Engineer: The target is a carboxypeptidase regulatory-like domain-containing protein from Geobacteraceae: MSEWEITRHQVAIAGKVTDSTTGRPLPGARISVSGLWDTLELNAALDGHFHVLDLENGTYHVEASMPGSGYGTGIKQVTITRNSEGKIQMAVAELQLACVH

The starting nanobody, numbered sequentially along its chain, is: QVQLVESGGGSAQPGGSLRLSCAVSGSISGLQAMGWFRQAPGKQRELVARINKKNGKINYADSVKGRFTISRDNGWNTVYLQSNSLKPEDSAVYYCNVAKLDYEEAGITQYWGQGTQVTVSS

Structure prediction before any mutation:
């Protein structure tokens, strides 16, 4: 592990949750990120964005939902890797939820 | 700001035991999980054991099940790893890890300690 990795945070997943028809952000969408061990949970911001920092290399499943809202779920698989300098190759998780009735 | 300090590493004989501790200083507001990872020379860092605070679930790597036990104090200020029946394959730097919601509540940040060496004679 390089000395700079000890003192620095890196974005692993940058995501956004939107309505698939309108493109508008879905504030507070529930996000789960499942990977090597267990699931981390957070809510998207008012503008629909969310972030996960410093994940280990590996494959992660990102799920977004709006419980009780009439939206379906969005699911995306992302893979976190590091280049030869140890920098995370940031994954983008854009999740578009369809309103289902 | 969170700072993690590991202790309890050292040398052991095969079949021995070590108890690792990780003291968490600073605010634990937004804490989601605490645990231990390890990295041997030339290998990727791997999960050893982790407790999810939100649902109480504990996960162990298959290679340590039945030999290692993770625990924590009531206040989530200290996480422990009781490492029994140690094998040479367990030799690695052990890192404490905390996953915590950031101040904006739209992100999760992982915090890592500096690591503590565990060496089991071959």
């Amino acid at each position: 592990m390089s000395e700079w990795e000890i003192t620095r945070h890196q974005v692993a997943i940058a995501g956004k949750v939107t309505d698939s028809t309108t493109g508008r952000p879905l504030p507070g969408a529930r996000i789960s990120v499942s990977g090597l061990w267990d699931t981390l949970e957070l809510n998207a911001a008012l503008d629909g964005h969310f972030h996960v920092l410093d994940l280990e290399n590996g494959t992660y499943h990102v799920e977004a939902s709006m419980p009780g809202s009439g939206y379906g779920t969005g699911i995306k698989q992302v893979t976190i890797t590091r280049n030869s300098e140890g920098k995370i190759q940031m994954a983008v998780a854009e999740l578009q939820l369809a309103c289902v009735h | 700001q969170v700072q993690l300090v590991e202790s309890g590493g050292g040398s052991a004989q095969p079949g021995g035991s070590l108890r690792l501790s990780c003291a968490v200083s600073g605010s634990i507001s937004g804490l989601q999980a605490m645990g231990w990872f390890r990295q041997a020379p030339g290998k990727q860092r791997e999960l050893v054991a982790r407790i999810n605070k939100k649902n109480g679930k504990i996960n162990y790597a298959d290679s340590v099940k039945g030999r290692f036990t993770i625990s924590r104090d009531n206040g989530w200020n200290t996480v422990y790893l009781q490492s029994n029946s140690l094998k040479p394959e367990d030799s690695a730097v052990y890192y404490c890890n905390v996953a915590k919601l950031d101040y904006e509540e739209a992100g999760i940040t992982q915090y890592w300690g500096q690591g503590t060496q565990v060496t089991v004679s071959s």

Analyst: All structures and effects on binding here are computed predictions, not measurements.

Engineer: What does Y111R, in the nanobody's CDR3, do?

Analyst: It is predicted to be neutral. Y111 rests against the target's H9, which arginine only grazes. Elsewhere, a few packing contacts shift, and the binder's R45 and K54 come near positive charges on the target. The starting design remains the current lead.

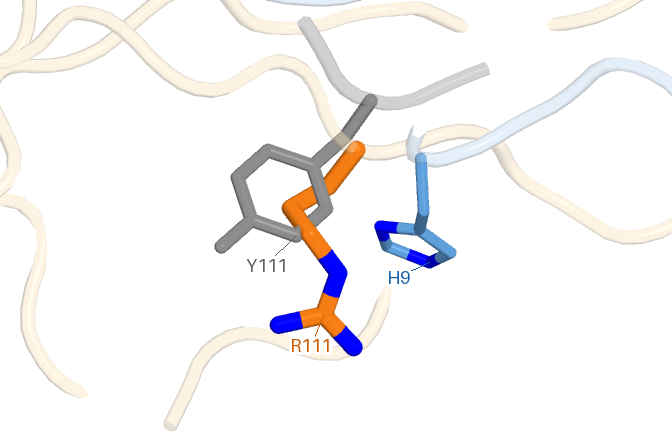
Y111R is shown beside target H9, with the old side chain in gray, the new one in orange and the target in blue. The close-ups each come from a single predicted structure, whose polar contacts are dashed; some don't hold up in repeat predictions, and the text doesn't count them.

Engineer: And N52D, in CDR2?

Analyst: That change is predicted to be deleterious. N52 hydrogen-bonds to the target's D38 and to the backbone of its T39. The mutant cannot be placed with confidence, so its contacts are unknown. Plausibly, aspartate suffers from losing the amide's hydrogen bond donor and bringing a negative charge close to D38.

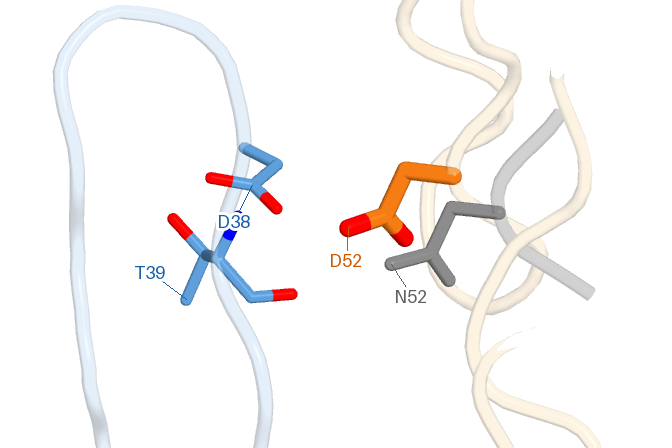
N52D is shown with target residues D38 and T39.

Engineer: How about N59H, also in CDR2?

Analyst: The prediction is neutral. N59 only brushes the target's W37 and D38, whereas histidine packs against W37. The added ring contact brings no evident advantage, so N59 stays.

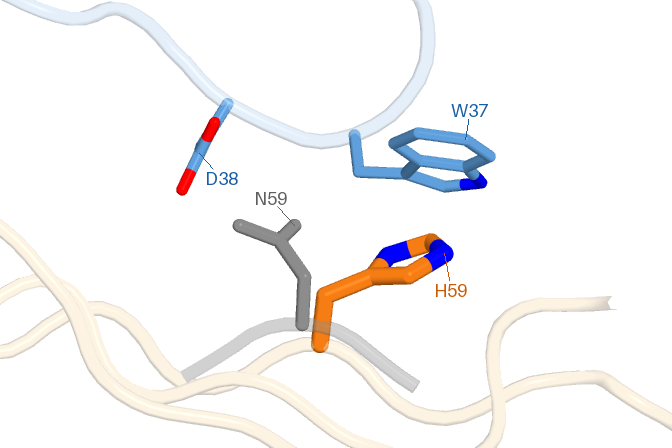
N59H appears beside target W37 and D38.

Engineer: What happens with Q110N, in CDR3?

Analyst: It is predicted to be strongly beneficial, and this mutant becomes the current lead. Asparagine keeps glutamine's packing against target D54 and L55 and adds two hydrogen bonds to the backbone of target L53, one from its own backbone. The binder's W112 also gains a hydrogen bond to the backbone of target D54, and its A106 meets target A44. Being one methylene shorter probably lets the residue settle against the target's strand and extend the backbone pairing of CDR3.

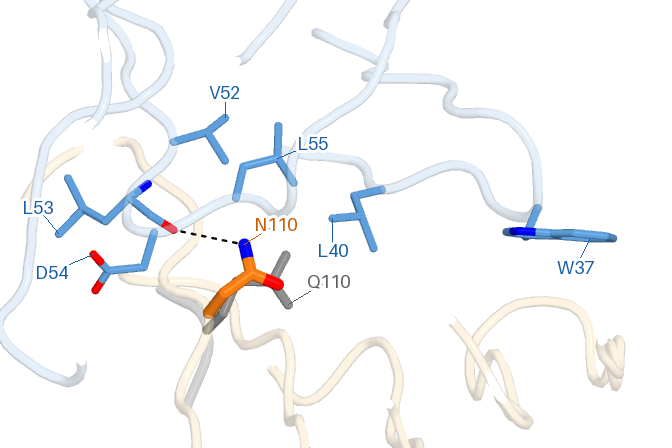
Q110N is shown among target residues including L53, D54 and L55.

Engineer: With N110 in place, what does K57R do in CDR2?

Analyst: This one is predicted to be neutral and is not kept. Lysine hardly reaches the target's W37, and arginine has no persistent contact. The charge is conserved, and there is little interaction to lose.

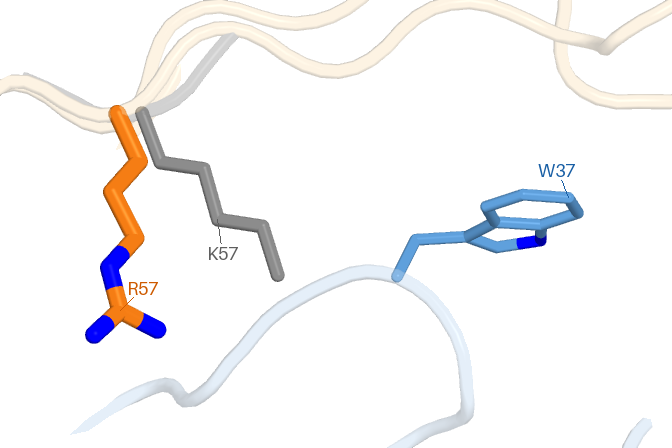
K57R is shown with target W37.

Engineer: What about E105Y, in CDR3?

Analyst: It is also predicted to be neutral, so E105 stays. Both residues hydrogen-bond to the target's H51 through their own backbone, which may be why such different side chains serve equally well.

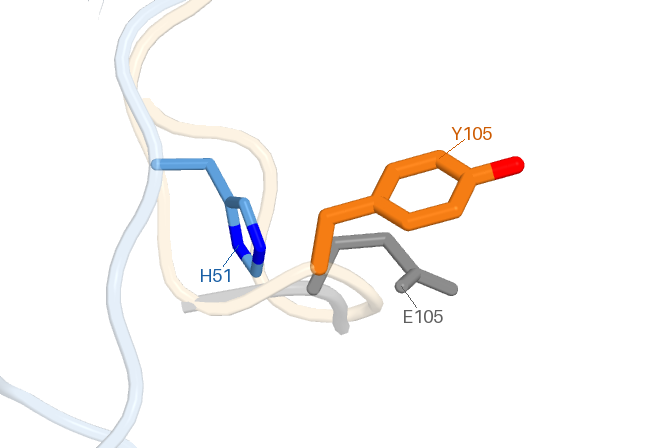
E105Y appears next to target H51.

Engineer: And I108G, further along CDR3?

Analyst: The predicted effect is strongly deleterious. I108 packs against the target's L40, E41 and L42 while its backbone pairs with target H51 and L53, so it engages two strands at once. No reliable binding arrangement emerges for the mutant. Glycine presumably removes a hydrophobic anchor and may also loosen the backbone.

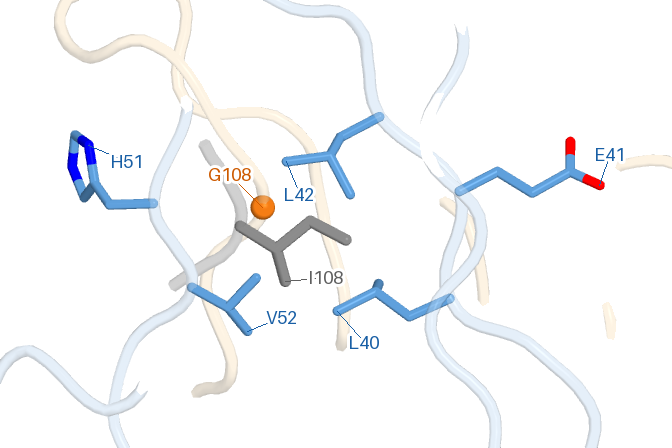
I108G is shown with target L40, E41, L42, H51 and V52.

Engineer: How does I108L compare with the current lead?

Analyst: It is predicted to be neutral. Leucine loses the contact with target E41 but keeps the packing on L40 and L42 and the backbone bonds to H51 and L53. A similarly sized aliphatic side chain seems enough for this hydrophobic patch. The current lead keeps isoleucine.

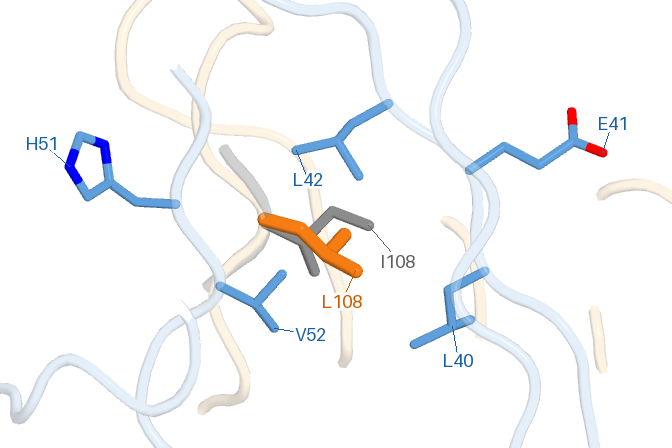
I108L is shown with target L40, E41, L42, H51 and V52.

Engineer: What does the neighboring change T109S do?

Analyst: It is predicted to be strongly deleterious. Threonine sits against the target's H9 and L53, while serine only skims L53. The binder's A106 also loses target A44, and its N110 loses target L55. Threonine's extra methyl group and beta branching may both supply packing and hold this stretch in an extended shape.

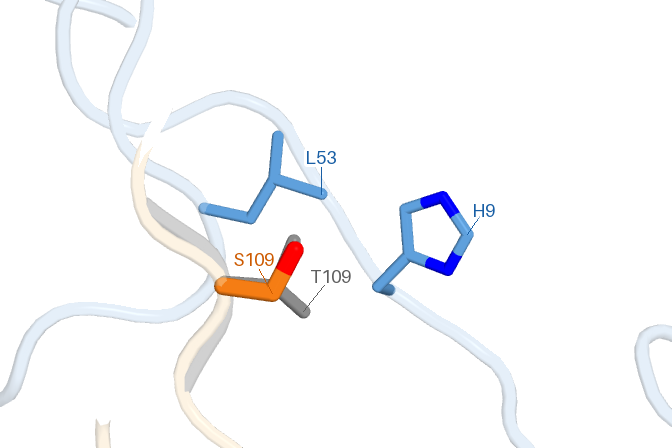
T109S appears with target H9 and L53.

Engineer: And A106L, in the same loop?

Analyst: That mutant is predicted to be deleterious. Alanine fits against target A44 and A45 and pairs its backbone with target H51. Leucine gives these up for glancing contacts with the target's F50, H51 and L53, although binder I108 picks up target V52. The likely reason is that a larger side chain cannot fit while the backbone stays paired.

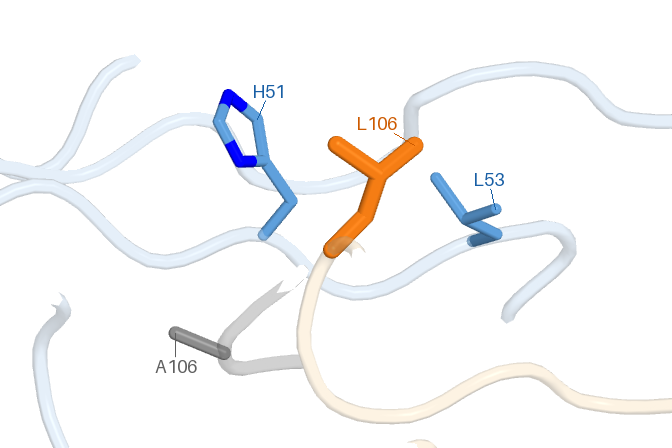
A106L is shown with target H51 and L53, with the old binder laid onto the new pose.

Engineer: What is the effect of Y111S?

Analyst: Strongly deleterious, by the prediction. Tyrosine's packing on target H9 disappears, and serine finds no lasting partner. Binder A106 and N110 again lose target A44 and L55, respectively. Arginine is tolerated in the starting design with little H9 contact, so side chain size may matter more than the ring itself, though the two backgrounds differ.

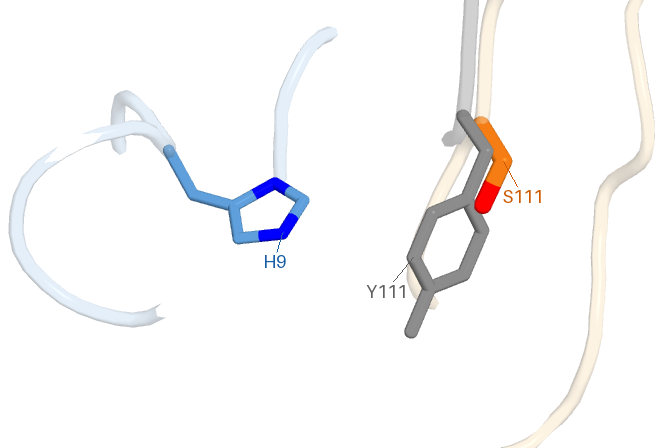
Y111S is shown with target H9.

Engineer: How does I58T, in CDR2, fare?

Analyst: It is predicted to be beneficial and joins Q110N in the current lead. Neither isoleucine nor threonine makes a stable contact with the target. The only new feature is that binder R45 lies near the like-charged target R82, so the contacts do not explain the gain.

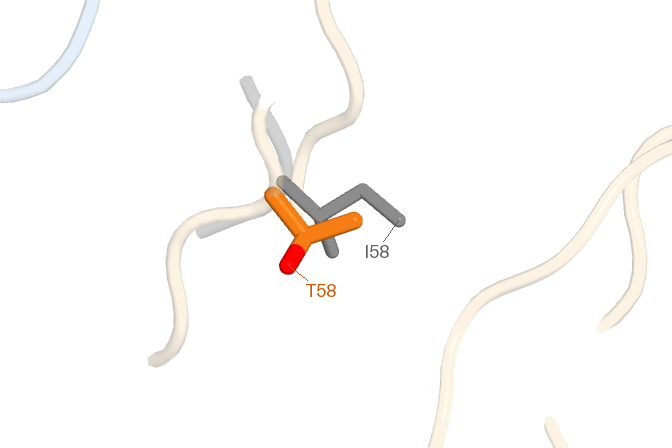
I58T is shown with no target residue close enough to be drawn.

Engineer: On that background, what does I108A do?

Analyst: The change is predicted to be strongly deleterious. Alanine retains the backbone bonds to target H51 and L53 but loses the packing on L40, E41 and L42. Binder A99 and N110 also part from target L40 and L55, respectively. Together with glycine and leucine, this suggests that backbone pairing is insufficient here without a sizable hydrophobic side chain.

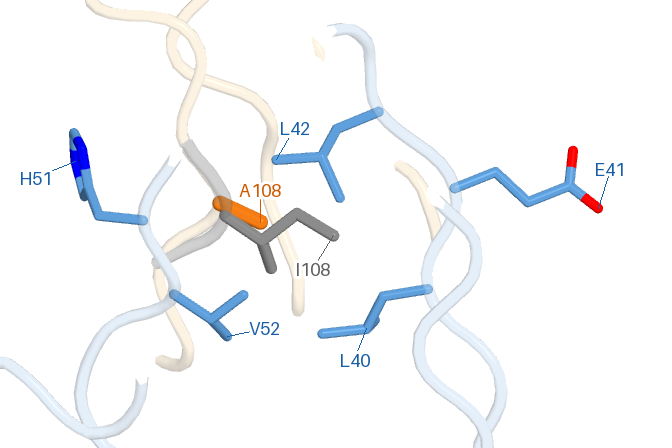
I108A appears with target L40, E41, L42, H51 and V52.

Engineer: And T109Y?

Analyst: It too is predicted to be strongly deleterious. Tyrosine keeps the contact with target L53 but not H9. Binder N110 loses its backbone pairing with target L53 and its packing on L55, and binder W112 loses its bond to target D54. The bulky ring may displace the adjoining backbone. With serine also disfavored, the site appears closely matched to threonine's shape.

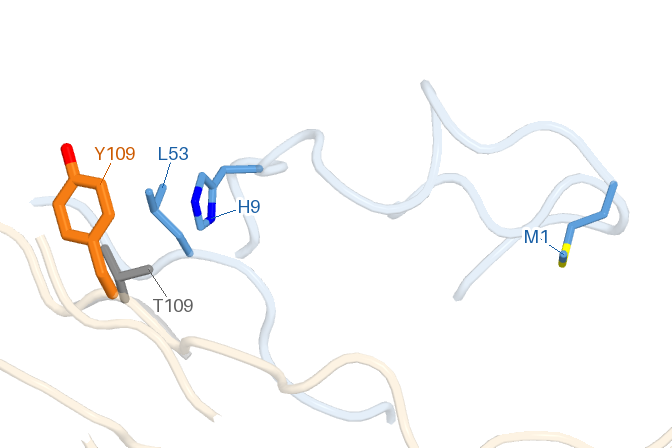
T109Y is shown with target M1, H9 and L53.

Engineer: What about Q32Y, in CDR1?

Analyst: A strongly deleterious effect is predicted. In the current lead, glutamine packs against target L40 and E41 and hydrogen-bonds to the E41 backbone. Tyrosine keeps that bond and the L40 contact, and adds a bond to the backbone of target T39, but no longer packs on E41. Binder K54 loses its salt bridge to E41, and binder N59 loses its packing on target W37. Accommodating the ring seems to cost more than the extra hydrogen bond returns.

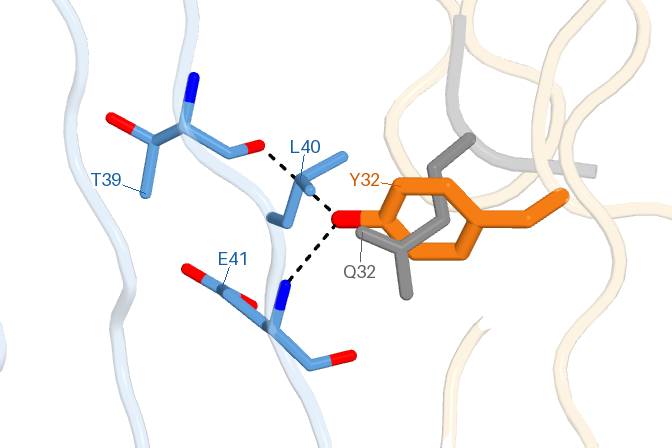
Q32Y appears beside target T39, L40 and E41.

Engineer: Back in CDR3, how does E105R do?

Analyst: It is predicted to be deleterious. The backbone hydrogen bond to target H51 gives way to a marginal contact. Tyrosine keeps that bond and is tolerated, so losing the negative charge is unlikely to be the whole cause. Arginine may instead shift the local backbone.

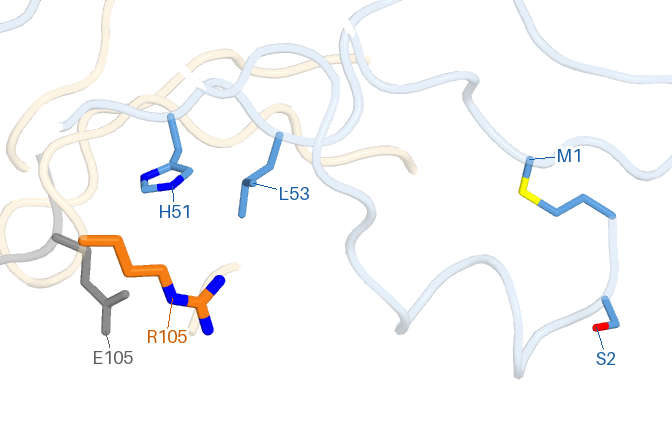
E105R is shown with target M1, S2, H51 and L53.

Engineer: And R50I, in CDR2?

Analyst: The prediction for this mutant is deleterious. R50 lies against the target's D38 and forms a salt bridge with it. Isoleucine packs on target W37 instead, as do the binder's A33 and F37, with F37 also reaching target L36. Meanwhile, binder L47 and N59 lose their hold on W37. The new hydrophobic contacts apparently do not make up for the lost charge pair and the rearrangement around W37.

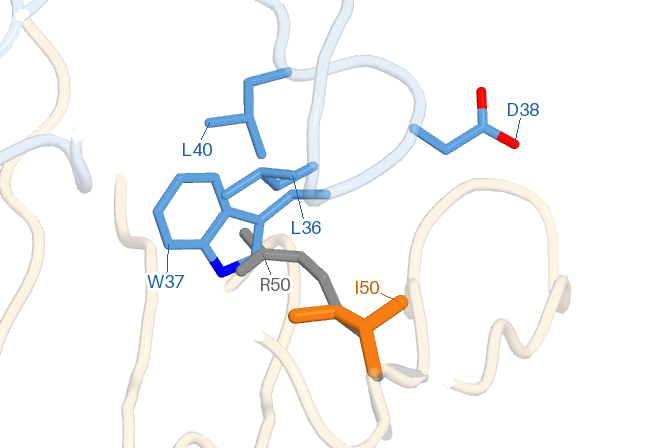
R50I is shown with target L36, W37, D38 and L40.

Engineer: What does N110R do?

Analyst: It is predicted to be strongly deleterious. Arginine still rests on target D54 and L55, but both hydrogen bonds to target L53 vanish, along with the bond from binder W112 to D54. This resembles the original glutamine, supporting the inference that longer side chains here keep the two backbones apart.

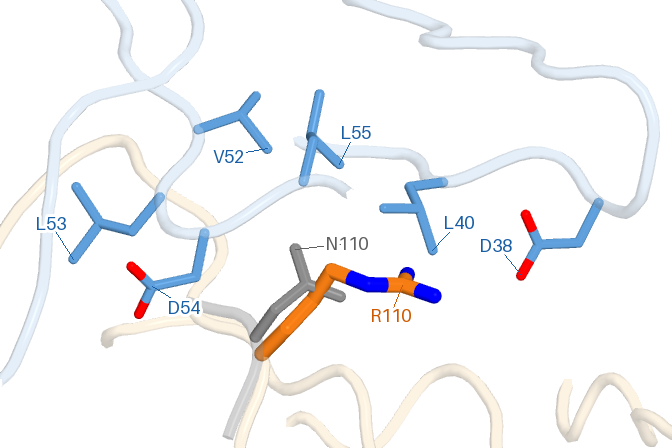
N110R appears among target residues including L53, D54 and L55.

Engineer: How about G107T, in CDR3?

Analyst: This change is predicted to be beneficial and is carried into the current lead. Glycine scarcely contacts target L42 and H51, whereas threonine packs against H51 and L53. Binder A106 also gains target F50, although binder Q32 loses its packing on target E41 and binder E105 its bond to H51. A beta-branched residue probably suits the extended backbone while covering surface that glycine leaves bare.

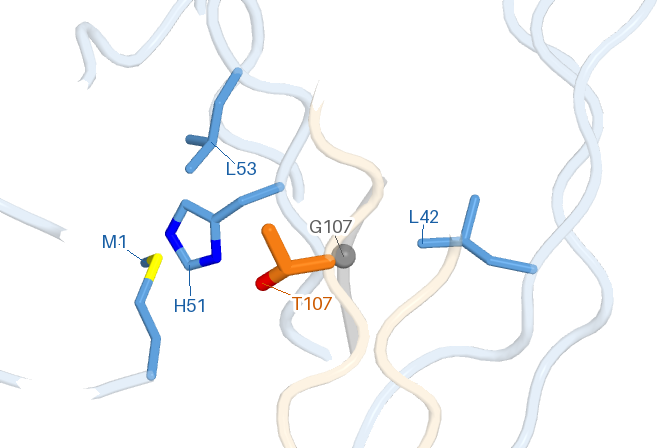
G107T is shown with target M1, L42, H51 and L53.

Engineer: Which design is best overall?

Analyst: The one carrying I58T, G107T and Q110N. Together these changes are predicted to be strongly beneficial relative to the start, and the interface is modelled with confidence. Its sequence is: QVQLVESGGGSAQPGGSLRLSCAVSGSISGLQAMGWFRQAPGKQRELVARINKKNGKTNYADSVKGRFTISRDNGWNTVYLQSNSLKPEDSAVYYCNVAKLDYEEATITNYWGQGTQVTVSS

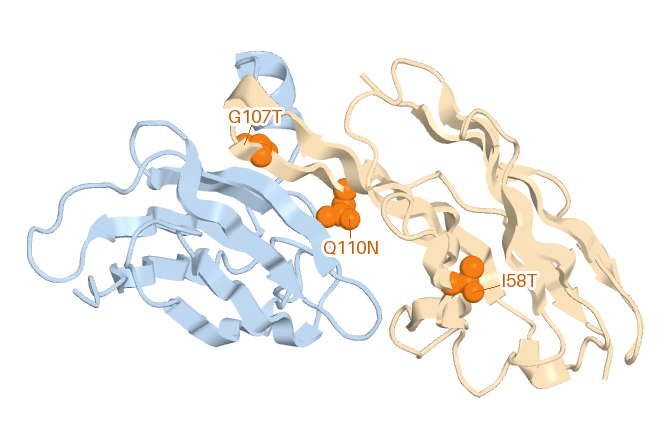
The whole final complex is shown with the target in pale blue, the binder in pale orange and the side chains that differ from the start as orange spheres.

Engineer: So what does this target want from a binder?

Analyst: The predictions favor a CDR3 that runs alongside the target's H51 to L53 strand, pairing backbones through binder positions 106, 108 and 110. Along that stretch they prefer a small alanine at 106, threonines at 107 and 109, isoleucine or leucine at 108 to cover target L40 and L42, and the short amide of asparagine at 110. Binder position 111 appears to need a large side chain, while 105 accepts glutamate or tyrosine.

Outside CDR3, they favor polar partners for the target's D38 to E41 stretch. Binder R50 pairs with D38, binder Q32 bonds to the E41 backbone, and binder K54 forms a salt bridge with E41. Threonine is preferred at binder position 58, for no reason evident in the contacts.

The predicted liabilities in the binder are shrinking 108, 109 or 111, adding bulk at 32, 106, 109 or 110, placing aspartate at 52 or arginine at 105, and trading the R50 salt bridge for hydrophobic contact.